Q: What surface of the target does the binder cover?

A: The target is a DUF6482 family protein from an unclassified Pseudomonas, possibly just one domain of it. The binder, a helical minibinder of 67 residues, lies across a face of strands and adjoining loops, where hydrophobic and charged side chains mingle. All structures and binding outcomes here are computed, and none has been checked by experiment.

Q: Here is the target: MNKQELFHLAEQGSVDELNLLSLESGIYLLEIRTASHTSMLRNDQDKVMHLRSVEQARLLLEGLPPTPFFLVHASPYNEMCGLDDALQQPLRIPVSLEAWR

And the starting binder: HPSEEEEILARRLIRIGKYIIRRAKENGEDFKEVLKDLKEIVEDLVDDERAERIIKEIIEFIEEIQQ

Modelled complex:
């Protein structure tokens, strides 16, 4: 979905979660989760939008109604600690969508 | 642009892709739309060889959890 569609759904209270997926080196994607489906935020050319930072995401989403917002990081932490856990558990951390400071 | 950095990115894409698919299953979603998004993301971020490997792993994961 694009930004305009996201804002309309959020105004209706239909957006359950926003998940900012951190992939590496300033590459972020925004996943939008509703009760019925999961979508990626897309630009006006219908391409998945690449964001460079959490702050860029906050600026992009300025004025959005309060919506649960998470940073999702595919950390190799289990590999670093030598754990033989095959779990596909990205770290998922609540973050402020606005200047909660 | 070290090939090690792209290999780390490939592992993260597999992990994130499997996470998204698992949550889609839990929510009763159609994997077709999610897989379309994942293919676009992967093809945009890594070379063709890594992209094919990542997508193959995600498709195998889908088949595994549907059995």
């Amino acid at each position: 979905m694009n930004k305009q569609e996201l804002f309309h759904l959020a105004e209706q209270g239909s957006v359950d979660e926003l998940n900012l997926l951190s992939l590496e080196s300033g590459i972020y994607l925004l996943e939008i989760r509703t009760a019925s489906h999961t979508s990626m935020l897309r630009n006006d050319q219908d391409k998945v939008m690449h964001l460079r930072s959490v702050e860029q995401a906050r600026l992009l989403l300025e004025g959005l109604p309060p919506t649960p917002f998470f940073l999702v990081h595919a950390s190799p932490y289990n590999e670093m600690c030598g754990l033989d856990d095959a779990l596909q558990q990205p770290l998922r951390i609540p973050v402020s969508l606005e200047a909660w400071r | 642009h070290p090939s090690e950095e792209e290999e780390i990115l490939a592992r993260r894409l597999i992990r994130i892709g499997k996470y998204i698919i698992r949550r889609a299953k839990e929510n009763g979603e159609d994997f077709k739309e999610v897989l379309k998004d994942l293919k676009e993301i992967v093809e945009d971020l890594v070379d063709d060889e890594r992209a094919e490997r990542i997508i193959k792993e995600i498709i195998e994961f889908i088949e595994e959890i549907q059995q």

Each mutant is built on the incumbent, the best design so far, and compared with it. What does I16L/R23L do in the binder's first helix?

A: I16 rests against target L23 and A74, while binder R23 forms a salt bridge with target E17 and lies near R33 and R92. Predicted binding is reduced. The leucine at 16 meets target L21 and L23, the one at 23 keeps only R33, and binder R12 and R15 lose A74. Either the altered fit or the missing salt bridge could be responsible.

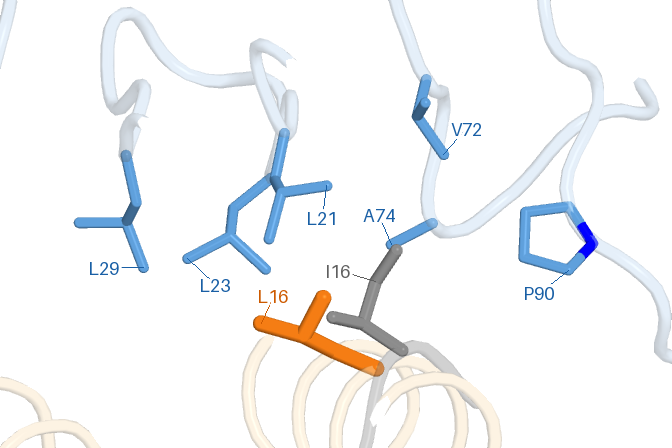
I16L near target L21, L23 and A74, with the old side chain gray, the new one orange and target residues blue. Each close-up shows one of several predicted models, with close polar atoms joined by dashes; the text goes by what most predictions agree on, which may be fewer bonds.

Q: What about Y19W, in the same helix?

A: Y19 contacts target V72 and P90 and hydrogen-bonds to R92. The modelled interaction gets stronger, and this mutant becomes the incumbent. Tryptophan gives up the hydrogen bond but lies against target N19, V72, P90 and R92. Its broader ring probably covers this patch more fully.

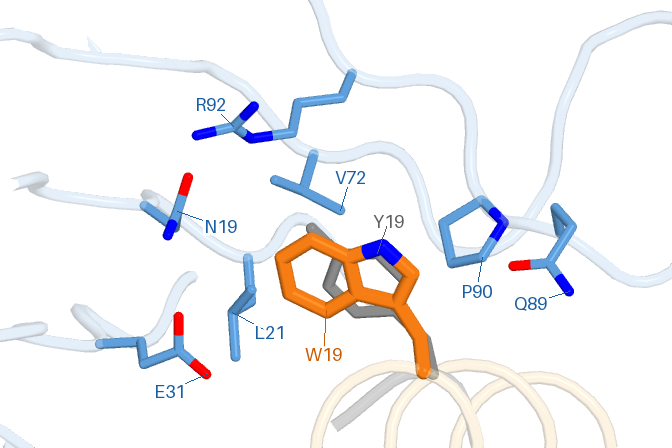
Y19W among target N19, V72, P90 and R92.

Q: And R22H/E29Y?

A: R22 only grazes target Q89. E29, in the loop after the first helix, pairs with target R33, contacts S36 and H37, and hydrogen-bonds to T38 and its backbone. The pair is predicted to destabilize the complex. Histidine makes no lasting contact, while tyrosine stays against the same target residues and bonds to the T34 backbone. Losing the salt bridge and the T38 bonds is the likelier cost, though neither mutation is isolated.

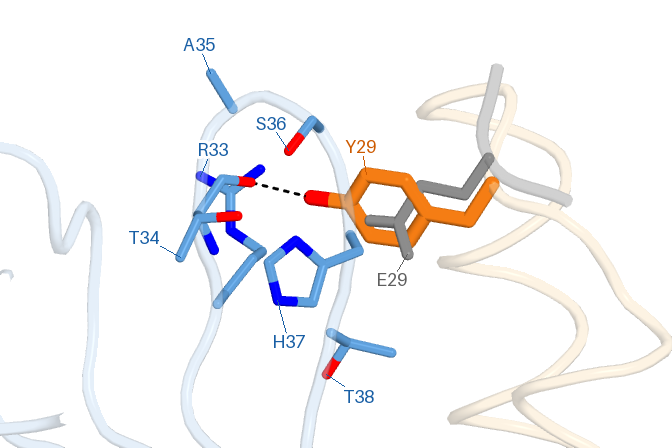
E29Y beside target R33 through T38.

Q: How does R15E/L45I fare?

A: R15 touches target A74 and P90 and pairs with E79; L45, in the second helix, sits against target I27 and H50. By the model, this mutant is less likely to bind. Both replacements keep those nonpolar contacts, and glutamate bonds to the target's S75 backbone. An acid near target E79 may be repelled, but isoleucine's different shape could also matter.

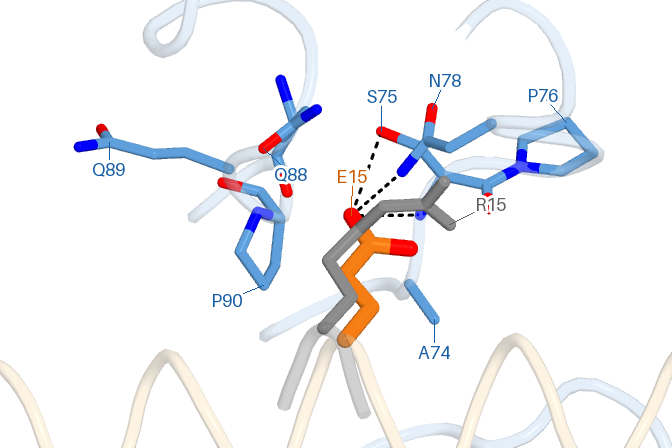
R15E near target A74, S75 and P90.

Q: What happens with R12Y?

A: R12, in the first helix, hydrogen-bonds to the target's L23 backbone, touches A74 and forms a salt bridge with E79. The modelled interaction gets weaker. Tyrosine spreads over target L23, E24 and A74 through P76, while binder I16 loses P90. The added surface apparently cannot replace arginine's polar bonds.

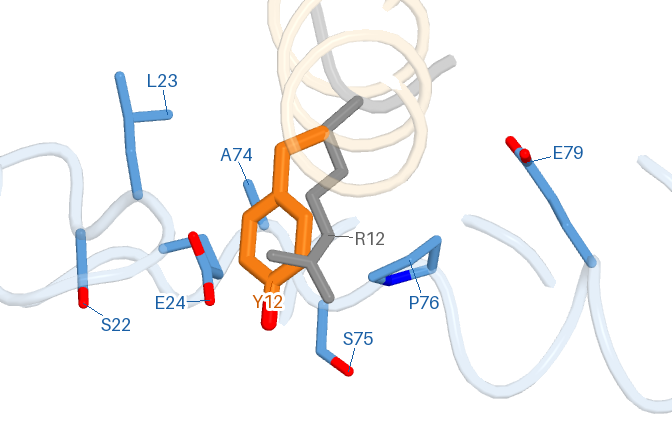
R12Y among target L23, E24, A74 and E79.

Q: Suppose the mutations are R11N/R12F/E29Q?

A: R11 brushes target E79, R12 holds the L23 backbone and E79, and E29 holds R33 and T38. Predicted binding is sharply reduced. Asparagine has no stable partner, phenylalanine touches only target L23 and A74, and glutamine retains just H37 and the T38 backbone bond. Binder R15 and I16 also lose P90. Removing salt bridges at separate ends of the helix may compound the damage.

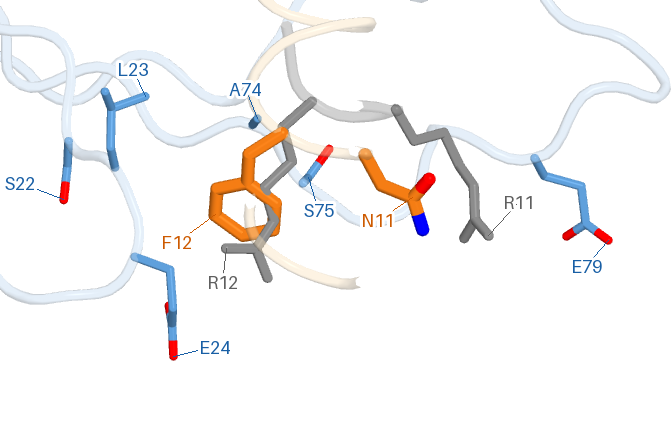
R12F and R11N near target L23, A74 and E79.

Q: What of N27R, at the end of the first helix?

A: N27 makes only glancing contact with target R33. Predicted binding is essentially unchanged, so the incumbent stays. Arginine gains a salt bridge with target D16 and bonds to the T34 and A35 backbone, but its charge sits beside R33. Attraction and repulsion may cancel.

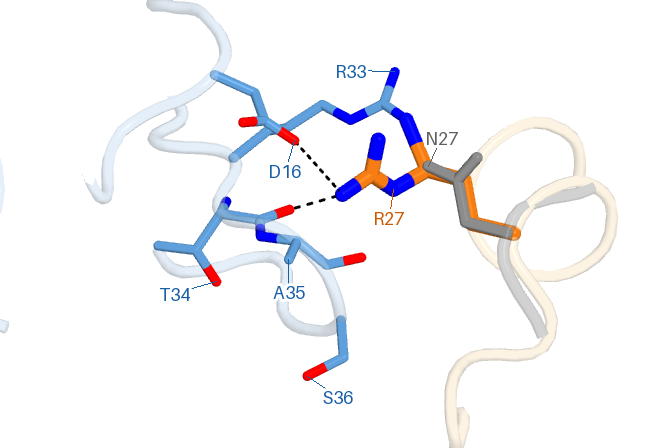
N27R near target D16, R33, T34 and A35.

Q: And E29M/I41N?

A: E29 bonds to target R33 and T38, and I41, in the second helix, nestles against target L29, M40 and V48. The modelled interaction gets much weaker. The binder cannot be placed reliably, so there are no new contacts to describe. Plausibly, methionine cannot supply the polar bonds and asparagine suits the hydrophobic patch poorly, but their shares are unknown.

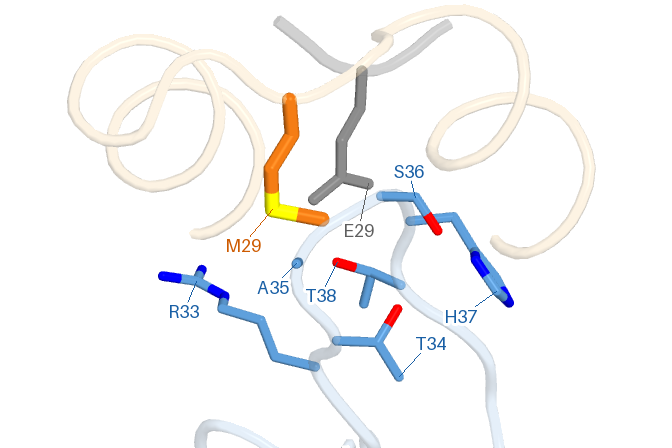
E29M with target R33 through T38.

Q: What does I59E do in the third helix?

A: I59 has no persistent contact with the target. The mutant is about as likely to bind, by the model, and is not kept. Glutamate finds no partner either, consistent with a position away from the interface.

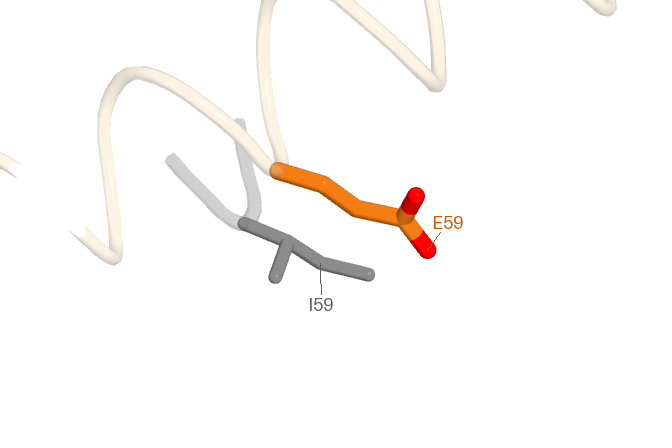
I59E, with no target residue close enough to draw.

Q: How about D37V/D44Y, in the second helix?

A: D37 touches target M40 and pairs with R42; D44 just reaches target H50. These mutations are predicted to destabilize the complex greatly. Valine keeps M40 but cannot pair with R42, and tyrosine settles against H50. The lost salt bridge is a reasonable suspect, although the bulky ring may contribute.

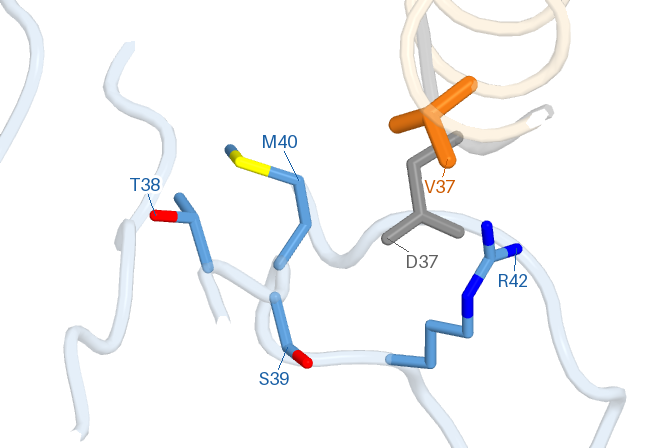
D37V beside target M40 and R42.

Q: What does R12F do by itself?

A: Again, R12 bonds to the target's L23 backbone and E79 and touches A74. Predicted binding is reduced, though less than in the triple mutant, suggesting that R11N, E29Q or both added to that loss. Phenylalanine covers the same residues as tyrosine did, and binder R15 and I16 lose P90. Neither ring reproduces arginine's bonds, which probably explains both results.

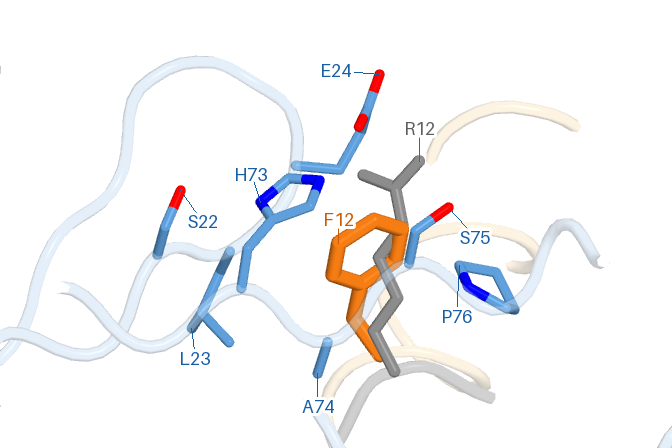
R12F near target L23, E24 and A74 through P76.

Q: And I16Y?

A: I16 fits against target L23, A74 and P90. The model makes this mutant less likely to bind. Tyrosine bonds to the target backbone at S22, V72 and A74, yet binder R15 loses P90, W19 loses target N19, and R23 loses its bridge to E17. The larger ring seems to gain its contacts by displacing its neighbors.

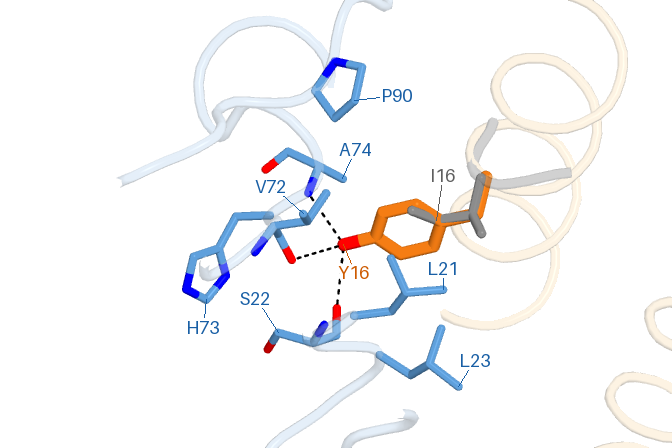
I16Y among target S22, L23, V72, A74 and P90.

Q: What about L13H, a turn earlier?

A: L13 leans on target L23. The modelled interaction weakens. Histidine touches the same leucine, and binder L9 picks up target E24, so no lost contact explains the result. A polar ring may simply be a poorer partner for a hydrophobic side chain.

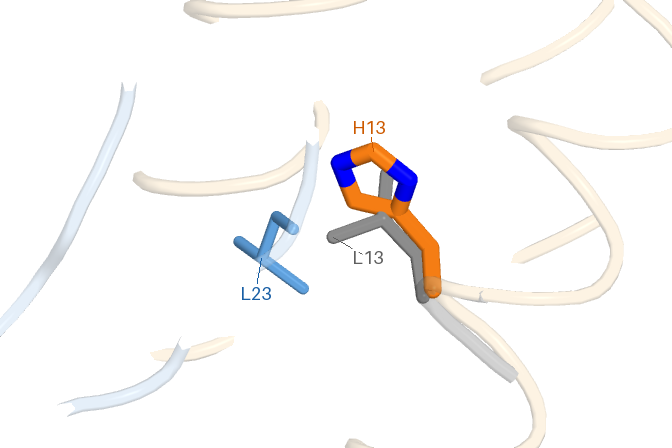
L13H beside target L23.

Q: How does E5R/I8R fare, near the start of that helix?

A: Neither E5 nor I8 engages the target consistently. Predicted binding is improved, and both mutations are carried forward. Each arginine forms a salt bridge with target E24. Positive charge around this acid probably extends the interface, though the gain cannot be divided between them.

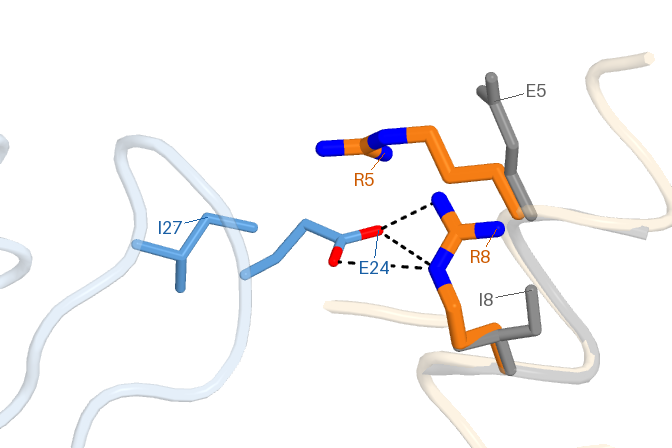
E5R and I8R near target E24 and I27.

Q: What happens with W19E?

A: W19 covers target N19, V72, P90 and R92. The mutation is predicted to destabilize the complex. Glutamate keeps only P90 and forms no bridge to R92, while binder R8 and R12 lose their bridges to target E24. As with tyrosine versus tryptophan, broad coverage appears to matter here.

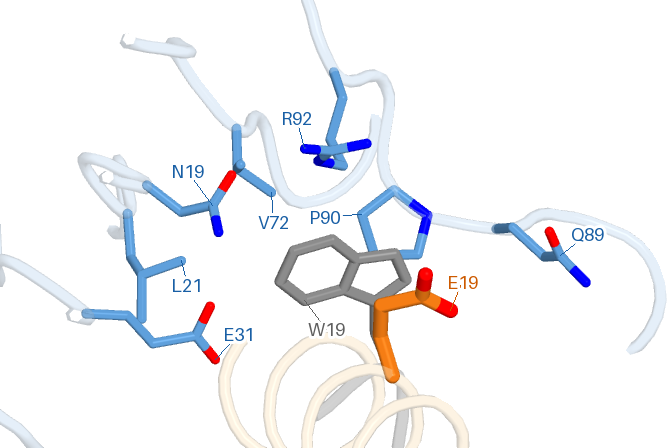
W19E near target V72, P90 and R92.

Q: And R15I/N27R/F31L?

A: In this incumbent, R15 bonds to the target's A74 backbone and touches Q88 and P90. N27 skims target R33 and A35, and F31, in the second helix, lies off the interface. The modelled interaction gets stronger, making this the incumbent. Isoleucine contacts target A74, N78 and P90; arginine lies against R33 and bonds to the T34 and H37 backbone; leucine finds no partner. Binder E29 loses its bridge to R33. Since N27R alone made little difference earlier, a snugger nonpolar fit at 15 is plausible, but an indirect effect of F31L cannot be excluded.

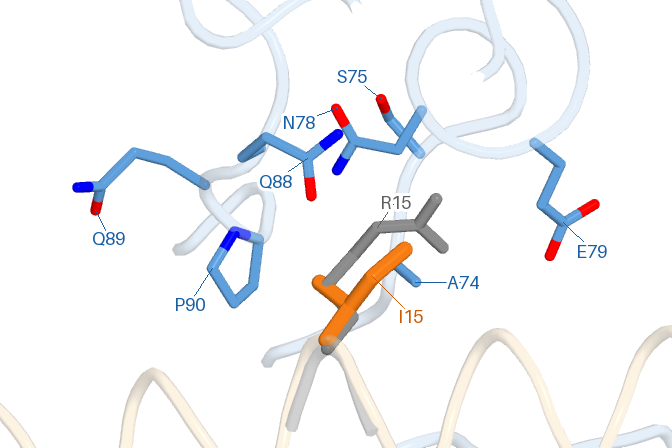
R15I near target A74, N78 and P90.

Q: What does R27H do?

A: R27 bonds to the target's T34 and H37 backbone, close to the like charge of R33. Predicted binding stays about level, and arginine remains. Histidine touches target R33, A35 and S36 and bonds to the T34 and A35 backbone. It seems to trade one workable arrangement for another.

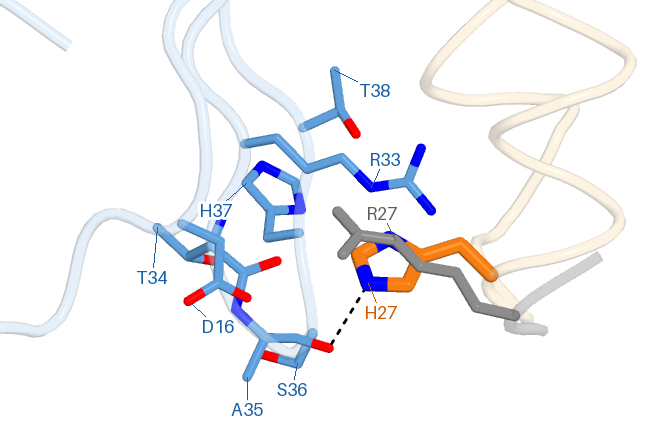
R27H beside target R33 through H37.

Q: What about L13F?

A: L13 still rests on target L23. The modelled interaction is similar in strength, so the mutation is not adopted. Phenylalanine keeps that contact, and binder I20 gains target E31. Set beside histidine, this suggests that hydrophobic character matters more here than exact shape.

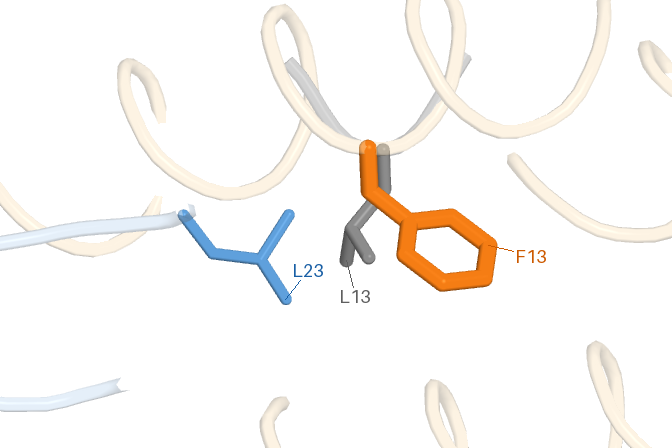
L13F beside target L23.

Q: And R23W/D47S/R50M?

A: Binder R23 pairs with target E17 and E31 but lies near R33 and R92. D47, in a loop, and R50, in the third helix, have no regular target partners. Predicted binding is effectively unchanged, and the incumbent stays. Tryptophan lies along target R33 and S36 through T38, while serine and methionine remain unengaged. New packing and less repulsion may offset the lost salt bridges.

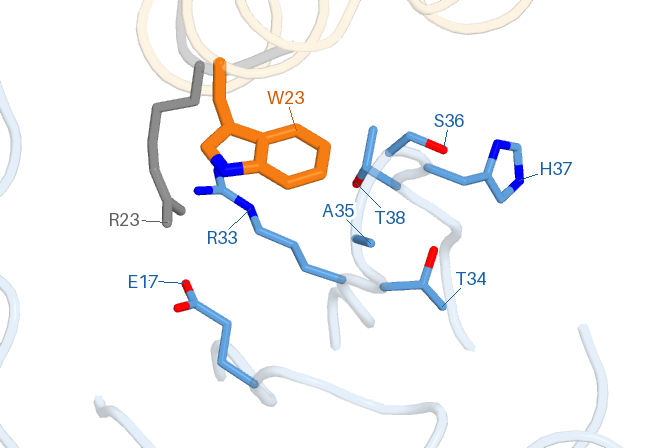
R23W near target E17, R33 and S36 through T38.

Q: Which design is best overall?

A: The one carrying E5R/I8R/R15I/Y19W/N27R/F31L. Its predicted binding is greatly improved over the start, and its interface is modelled with confidence.

Its sequence is: HPSEREERLARRLIIIGKWIIRRAKERGEDLKEVLKDLKEIVEDLVDDERAERIIKEIIEFIEEIQQ

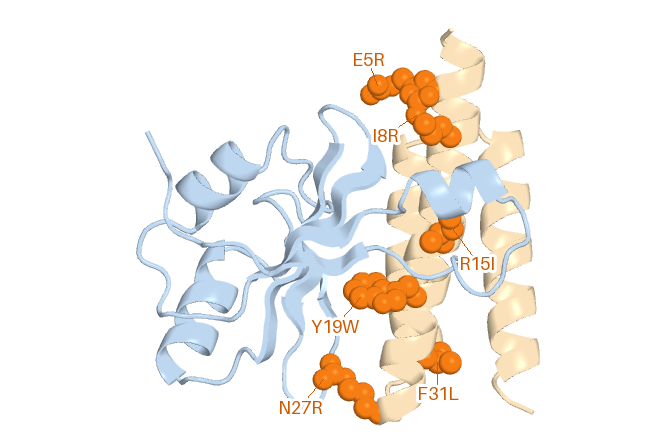
The final complex, with the target pale blue, the binder pale orange and side chains that differ from the start as orange spheres.

Q: What does this target want from a binder?

A: The predictions favor a first helix with positive charge at one end and a hydrophobic middle. Arginines at binder positions 5 and 8 meet target E24, and R12 bridges E24 and E79 while bonding to the L23 backbone. Leucine or phenylalanine suits 13, against target L23; compact isoleucine suits 16; and tryptophan suits 19, over V72, P90 and R92. Isoleucine at 15 fits near A74 and P90, though its benefit is not isolated. Position 27 accepts several polar side chains, and 23 appears to tolerate tryptophan.

Beyond that helix, the best design keeps binder E29 bonded to target T38, D37 and E40 paired with R42, and I41 and L45 against hydrophobic target residues. Support for 29, 37, 41 and 45 comes from combined mutations, and E40 is never varied. The predictions argue against aromatic rings at 12, tyrosine at 16, histidine at 13 and glutamate at 19, and more tentatively against an acid at 15, a polar residue at 41, or removing the acids at 29 and 37.